# Side-chain replacements in a minibinder for sulfide:quinone oxidoreductase

The target is sulfide:quinone oxidoreductase from Gammaproteobacteria, or possibly one domain of it.

Target sequence: MKLRSLSPALLVAGQLLPADLPALASLGVASVVCNRPDNEQPDQPDHLTMQSACAQAGMRFAYLPVVAGTISQDDVQQFCEMLEQLPAPVVAYCRTGTRSTSLWALAQVRTLGLTTDQVLSIAAGAGYDLSSLAPRLIRDAPSSPE

Starting binder: SKEQEKKVEELFKLIDEAKDEKSLLEAMEFFKENKDIIFKGDGQALLILIAKFFQQKGRKLGISKEAKRKIRRDLNQIWADIVKKEQQ

In silico complex, binder last:
């Protein structure tokens, strides 16, 4: 289990297992978000299994499945709302953590929290190369006068 | 340092004593004004703790969406500054 911090309130990870959840709770994680659609691989725990295991460990759980390359504005909006409502720290996961990191980056740019360059740099420092997302991040960022 | 410890203690006191949205946002402004003193050295773990206190207090006080967003944006900017500094 590798956790990577993107902000003071958000970490990302690749696929978690139910057995990982007591350890997350012991580290002080309060909430888990699953960004991986069910049935991507046969050995994958489904989100209902993860929800039950989170509840047993005393953590909140939310399900926001996204497919790489198809993250909608509604997905980004829902992710923003989840982060506002869920107690921190939050761990968001998908298969590798890349989709969860992409959601975070799109949310930051949309809300004027960080610039495109800042989110790419933070993601790279956490081990996530978002360069293929950069054109979308630039389009979604506010325009500068020139 | 003793100055750092004093500023950190005052910050946590301001958060704990905040009674409304205005006083919690004032605690955030105190933090922004003193961040260079507070973060002498490795600051990621301390910022995670500070962020937890802001969020917990904001939830208890029922602060507006706008105030939650401002606090989160300010914390994220401070995080970006710390990460950039530590990468050098």

Nothing here is measured: all structures and effects on binding are computed predictions.

## Helix 4 and the target's Gln108 and Leu112

Introduced into the starting binder, methionine in place of Asn76 is a predicted setback for binding. On helix 4, the asparagine hydrogen-bonds to the target's Gln108, whereas methionine rests against its Ser7 and Leu114, apparently a poor exchange. The parent, meaning the best design so far, stays unchanged.

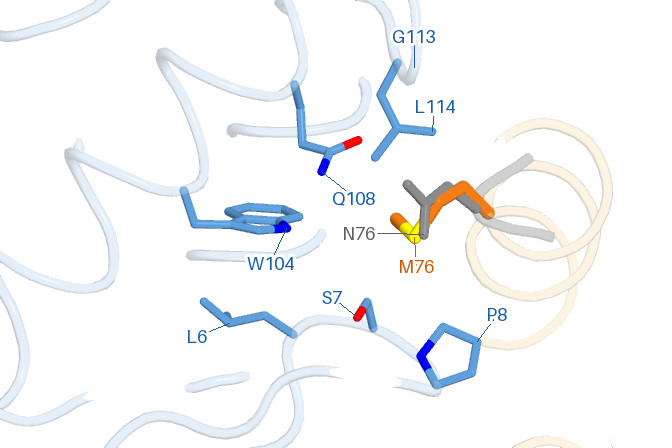
Methionine (orange) in place of Asn76 (gray), with target residues (blue) including Ser7, Gln108 and Leu114. Throughout, dashed lines are the polar contacts of just the one model drawn; the discussion ignores those that don't recur across predictions.

Relative to the parent, methionine in place of Arg72 is predicted to favor complex formation, and it is kept. A salt bridge to the target's Glu84 gives way to packing against its Leu83, Glu84 and Leu112, suggesting that the two leucines suit a flexible, nonpolar partner. The binder's Arg69 and Asn76 also gain contacts.

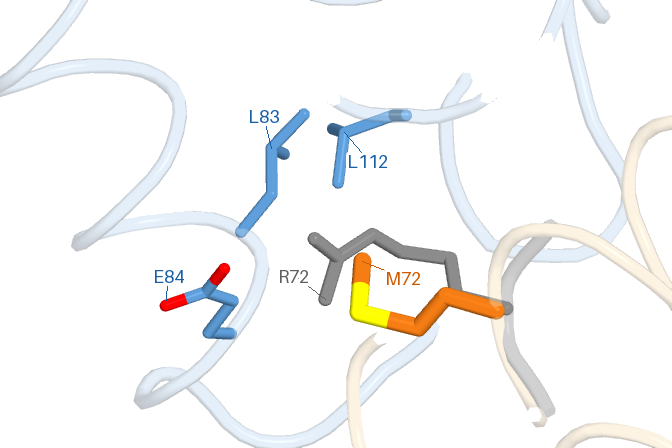
Methionine in place of Arg72, with target Leu83, Glu84 and Leu112.

Judged against the parent, phenylalanine, leucine and valine in place of Arg59, Met72 and Ala80 confer greatly diminished predicted binding. Position 59 loses its hydrogen bond to the backbone of target Gln85, and the shorter Leu72 reaches only target Glu84. Val80 gains packing, but the binder's Gln55 and Arg69 shed contacts, so several causes are possible.

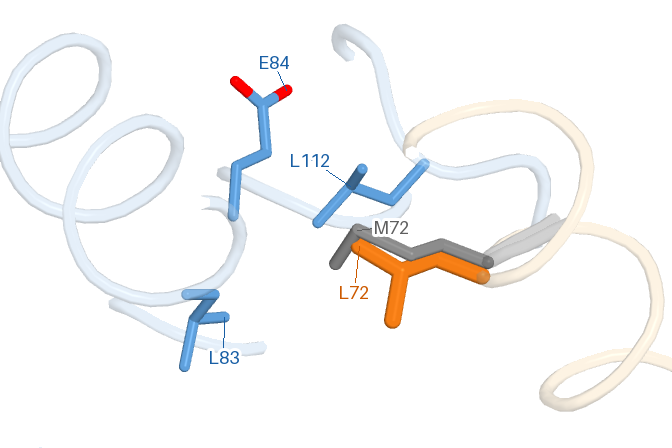
Leucine in place of Met72, with target Leu83, Glu84 and Leu112.

## Helix 3 and the target's loops

Putting tyrosine, lysine and glutamate in place of Leu47, Gln55 and Arg73 is expected to make binding far weaker. In the parent, Leu47 lies against target Pro8, while Gln55 and Arg73 hydrogen-bond to the target's backbone. The variant cannot be placed reliably on the target, so its contacts are unknown.

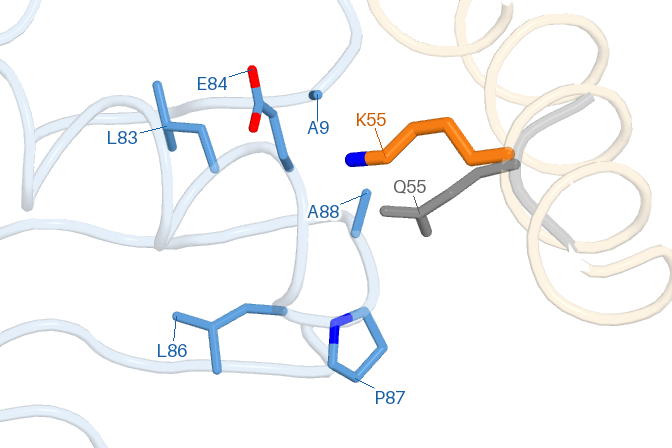
Lysine in place of Gln55, overlaid on the parent's pose, with target Leu86, Pro87 and Ala88.

Introduced alone, methionine in place of Ile48 is a predicted improvement and joins the parent. It preserves contact with the target's Pro8 and extends to its Leu11. The longer, unbranched chain probably covers nonpolar surface that isoleucine cannot reach.

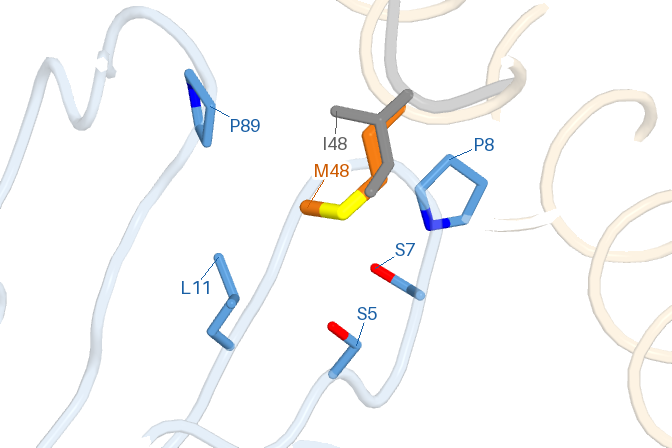
Methionine in place of Ile48, with target Pro8 and Leu11.

## Along helices 3 and 4

Relative to the parent, alanine in place of Arg69 is predicted to disfavor complex formation. Arginine lies against the target's Glu84 and Thr111 and forms a salt bridge with the glutamate. A methyl group offers neither the reach nor the charge, and the binder's Met72 also loses touch with that glutamate.

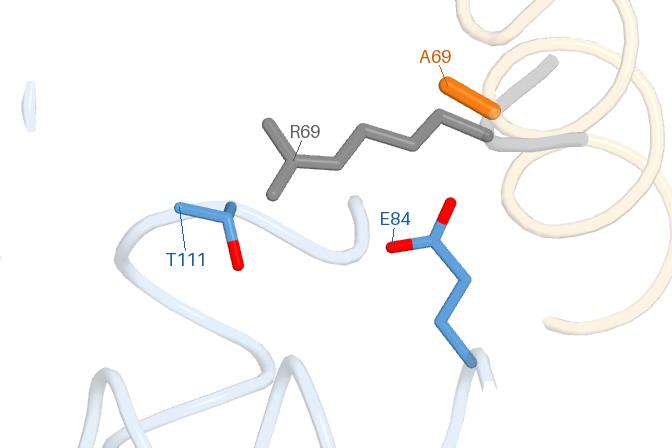
Alanine in place of Arg69, with target Glu84 and Thr111.

Methionine, serine and leucine in place of Arg73, Ala80 and Val83 confer much poorer modelled binding than the parent's. Met73 keeps its packing but cannot hydrogen-bond to the backbone of target Thr111, and Ser80 only grazes the surface. Although Leu83 meets target Ile122, the binder's Arg69 and Gln87 lose contacts. The missing hydrogen bonds may outweigh the added packing.

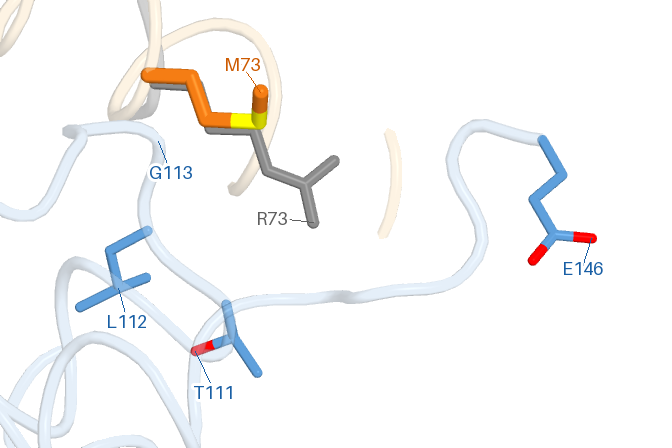
Methionine in place of Arg73, with target Thr111, Leu112 and Gly113.

Putting phenylalanine, serine and isoleucine in place of Met48, Arg69 and Trp79 is expected to weaken binding greatly, and no dependable arrangement of the complex emerges. The parent's Trp79 spans target Ser5 through Pro8 and hydrogen-bonds to the backbone of target Leu6. Isoleucine lacks its broad ring and donor group, but the other replacements also remove useful side chains.

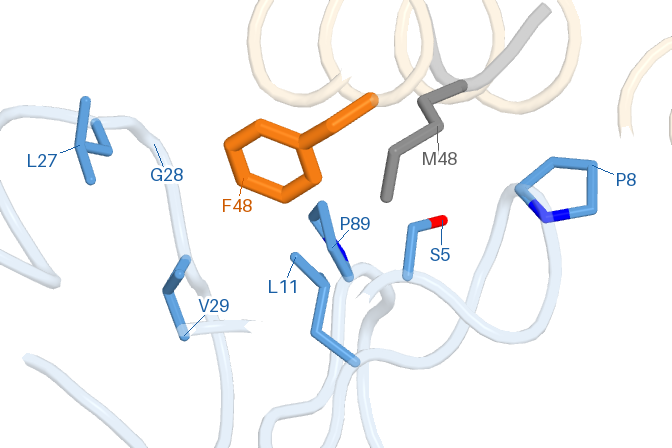
Phenylalanine in place of Met48, with target Pro8, Leu11 and Pro89.

Introduced together, leucine, arginine and isoleucine in place of Met28, Gln44 and Val83 are a computed improvement, and all are carried forward. Ile83 settles against target Ile122, which valine only brushes. Position 28, on helix 2, still makes no lasting contact, and position 44 still just skims target Ser5. The added nonpolar packing is a plausible cause, though this trial does not isolate it.

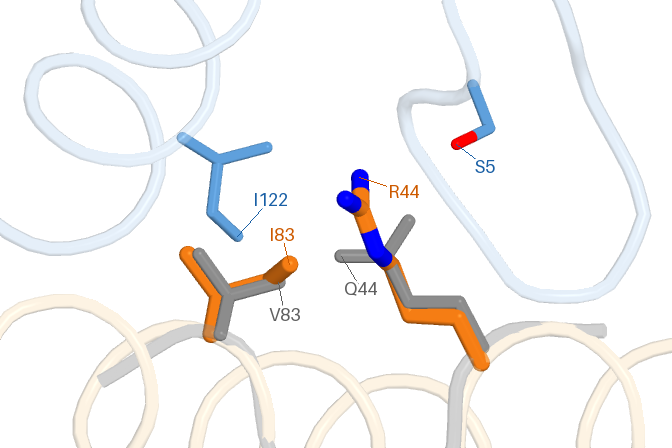
Isoleucine and arginine in place of Val83 and Gln44, with target Ile122 and Ser5.

Relative to the parent, histidine, aspartate and isoleucine in place of Met48, Lys65 and Ala80 are predicted to disfavor the complex strongly. His48 adds hydrogen bonds, the binder's Lys52 gains contacts, and position 80 shifts from the target's Gln118 to its Leu114. Yet Arg69 loses its packing and its salt bridge to target Glu84, perhaps because Asp65 brings a negative charge nearby. New hydrogen bonds do not guarantee a better design.

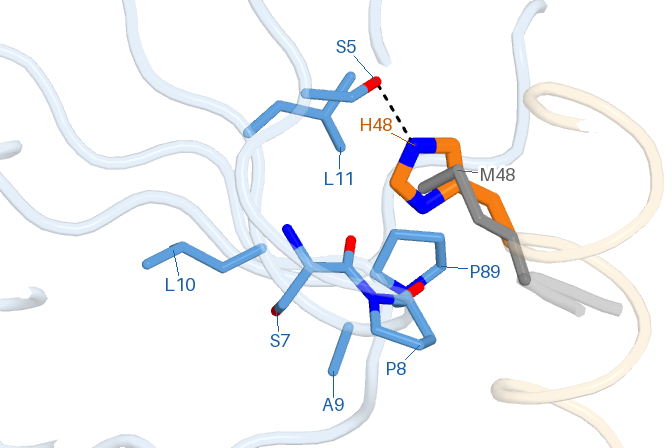
Histidine in place of Met48, with target Ser5, Ser7, Pro8 and Leu11.

Judged against the parent, glutamine, lysine and asparagine in place of Arg59, Met72 and Gln87 confer sharply diminished computed binding. Asn87 retains the hydrogen bond to target Ser121, but Gln59 disengages, Lys72 scarcely meets the target, and the binder's Arg69 and Asn76 lose contacts. Lysine's charge may suit the target's leucines poorly, as arginine's seems to.

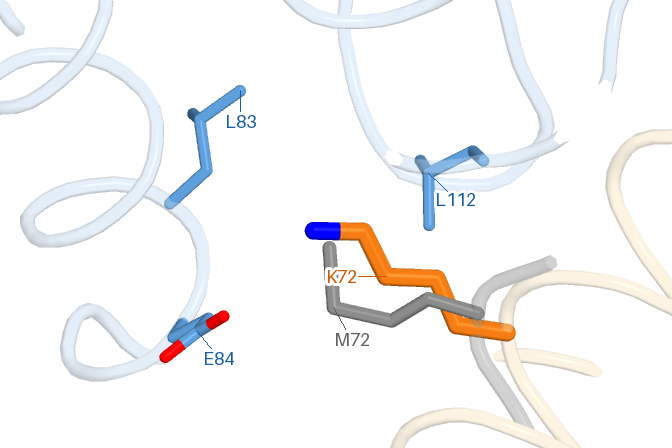
Lysine in place of Met72, with target Leu83, Glu84 and Leu112.

Putting tyrosine in place of both Arg44 and Trp79, with phenylalanine in place of Met48, is expected to make binding much weaker. Tyr44 finds no stable partner, Phe48 misses target Leu11, and Tyr79 still packs but lacks the hydrogen bond to target Leu6. Aromatic bulk alone seems insufficient here, although the individual effects cannot be separated.

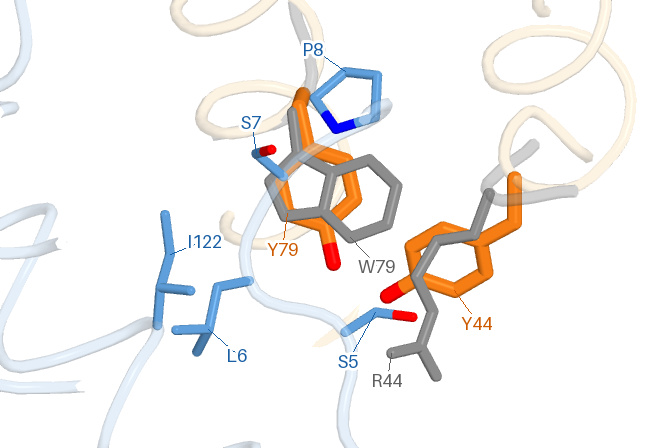
Tyrosines in place of Trp79 and Arg44, with target Ser5 through Pro8 and Ile122.

## Outlying positions and the target's Glu84 to Pro89

Introduced on helix 2, glutamate in place of Asp36 is predicted to be about neutral and is not kept. The charge is conserved, and neither side chain steadily engages the target.

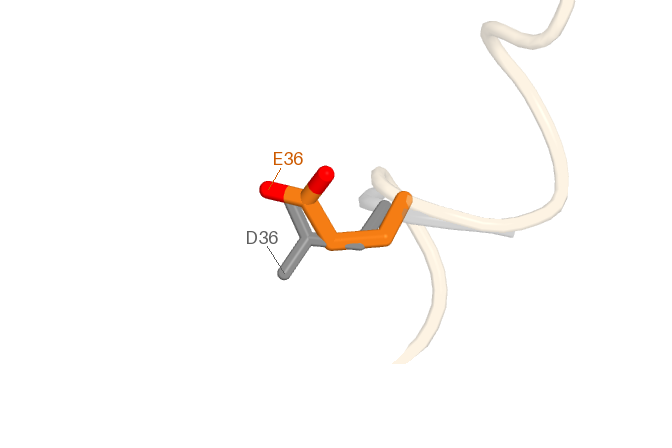
Glutamate in place of Asp36, with no target residue near enough to draw.

Relative to the parent, valine, arginine and asparagine in place of Gln55, Lys65 and Arg69 are predicted to disfavor complex formation. Valine cannot reproduce glutamine's hydrogen bonds to the backbone of target Leu86 and Ala88. Arg65 takes over the salt bridge to target Glu84, but Asn69 lies idle, Met72 loses its packing, and the binder's Arg59 approaches the like-charged target Arg60. The relocated bridge apparently cannot offset these changes.

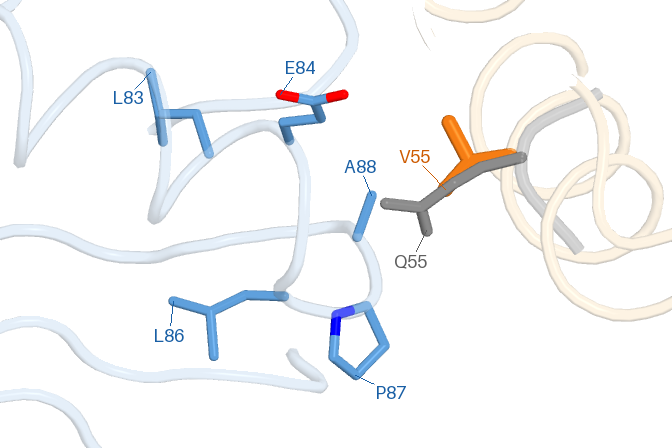
Valine in place of Gln55, with target Leu86, Pro87 and Ala88.

Judged against the parent, tryptophan in place of Arg59 confers essentially no change in predicted binding, so arginine stays. A hydrogen bond to the backbone of target Gln85 is exchanged for ring packing along target Gln85, Leu86 and Pro87, seemingly an even trade.

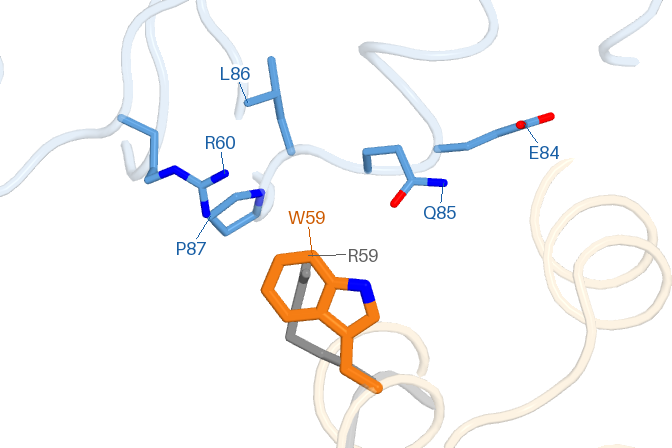
Tryptophan in place of Arg59, with target Arg60 and Glu84 through Pro87.

Putting lysine, alanine and tryptophan in place of Glu9, Phe31 and Arg59 is expected to make binding tighter, and all three enter the parent. Trp59 packs as in the preceding trial, while positions 9 and 31, on helices 1 and 2, have no lasting target contact before or after. Since tryptophan alone is neutral, one or both companions appear to matter, but the contacts do not explain how.

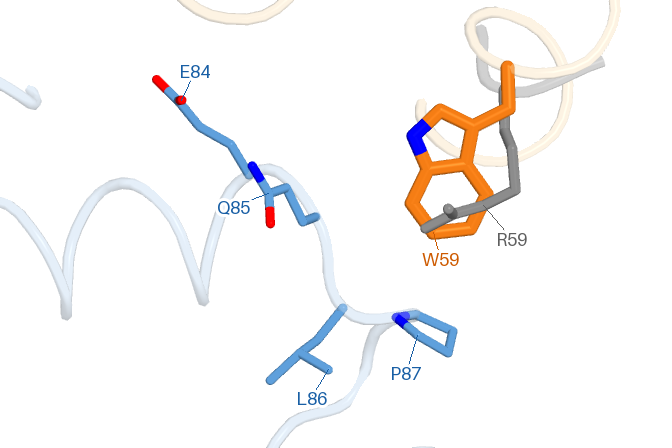
Tryptophan in place of Arg59, with target Glu84 through Pro87.

Introduced on helix 3, arginine in place of Lys52 is computed to be roughly neutral and is not adopted. Both cations merely graze target Gly28 and Ala88, and arginine's faint touch on target Pro89 appears to add little.

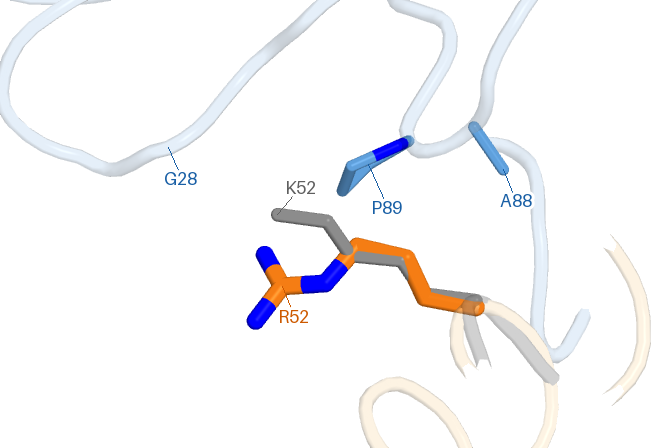
Arginine in place of Lys52, with target Gly28, Ala88 and Pro89.

## The target's Gln108 to Leu114

Relative to the parent, glutamine in place of Arg73 is predicted to leave complex formation about the same, and arginine is retained. Glutamine preserves the hydrogen bond to the backbone of target Thr111 and the contact with target Leu112. It also meets target Gly113, while the binder's Arg69 loses some packing. A hydrogen-bond donor may matter more here than a charge.

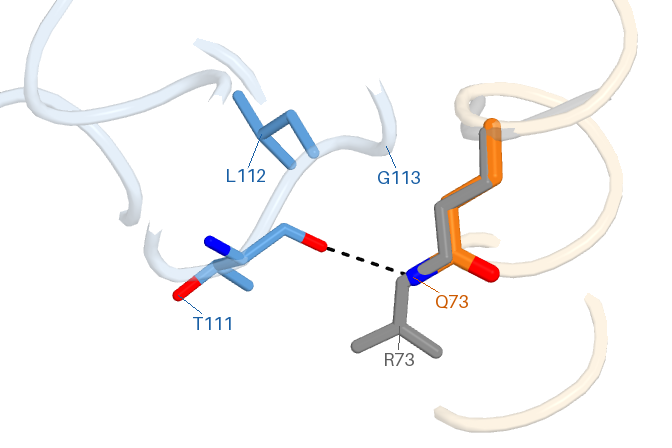
Glutamine in place of Arg73, with target Thr111, Leu112 and Gly113.

Putting tryptophan in place of Asn76 is expected to make binding far weaker. Asparagine hydrogen-bonds to the target's Gln108 and Leu112 backbone and rests on its Leu114, whereas the variant has no trustworthy placement. Taken with the methionine trial at this position, this suggests a site suited to a small polar side chain.

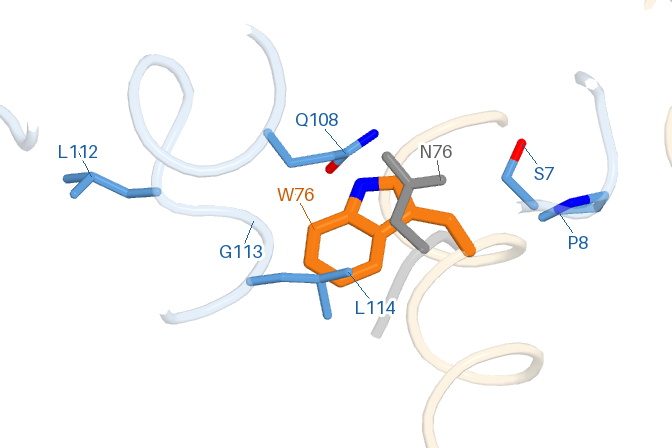
Tryptophan in place of Asn76, with target Gln108, Leu112 and Leu114.

## The whole interface

The best design carries the replacements Lys9, Leu28, Ala31, Arg44, Met48, Trp59, Met72 and Ile83. It is predicted to bind far better than the starting binder, with a confidently modelled interface.

Final binder: SKEQEKKVKELFKLIDEAKDEKSLLEALEFAKENKDIIFKGDGRALLMLIAKFFQQKGWKLGISKEAKRKIMRDLNQIWADIIKKEQQ

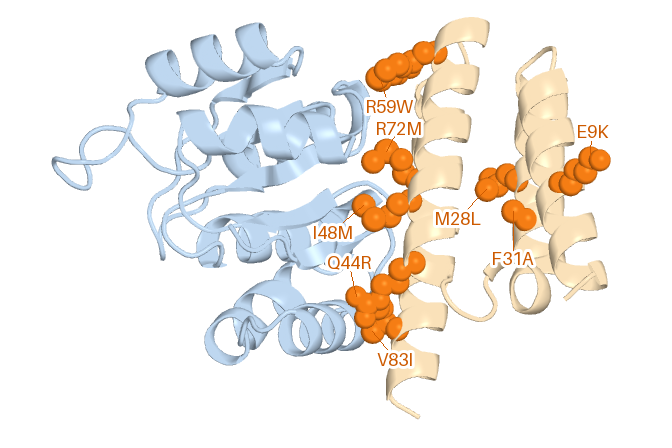
The final complex, with the target pale blue, the binder pale orange and the replaced side chains as orange spheres.

On helix 3, the predictions favor nonpolar Leu47, Met48 and Ala51 around target Pro8, with methionine reaching on to target Leu11. Gln55 supplies hydrogen bonds to the target's loop backbone, and position 59 accepts arginine or tryptophan.

On helix 4, they favor Arg69 paired with target Glu84, flexible Met72 against the target's leucines, a hydrogen-bond donor at 73 and compact, polar Asn76. Trp79 both packs and hydrogen-bonds along the target's N-terminal strand. Ala80, Ile83 and Gln87 complete the face against the target's Gln118, Ile122 and Ser121, respectively.

Single replacements argue against alanine at binder position 69, arginine at 72 and large nonpolar side chains at 76. Rings at 48 and the loss of Gln55 or Trp79 also accompany poorer predicted binding, but only in combined trials, so those cautions are less certain.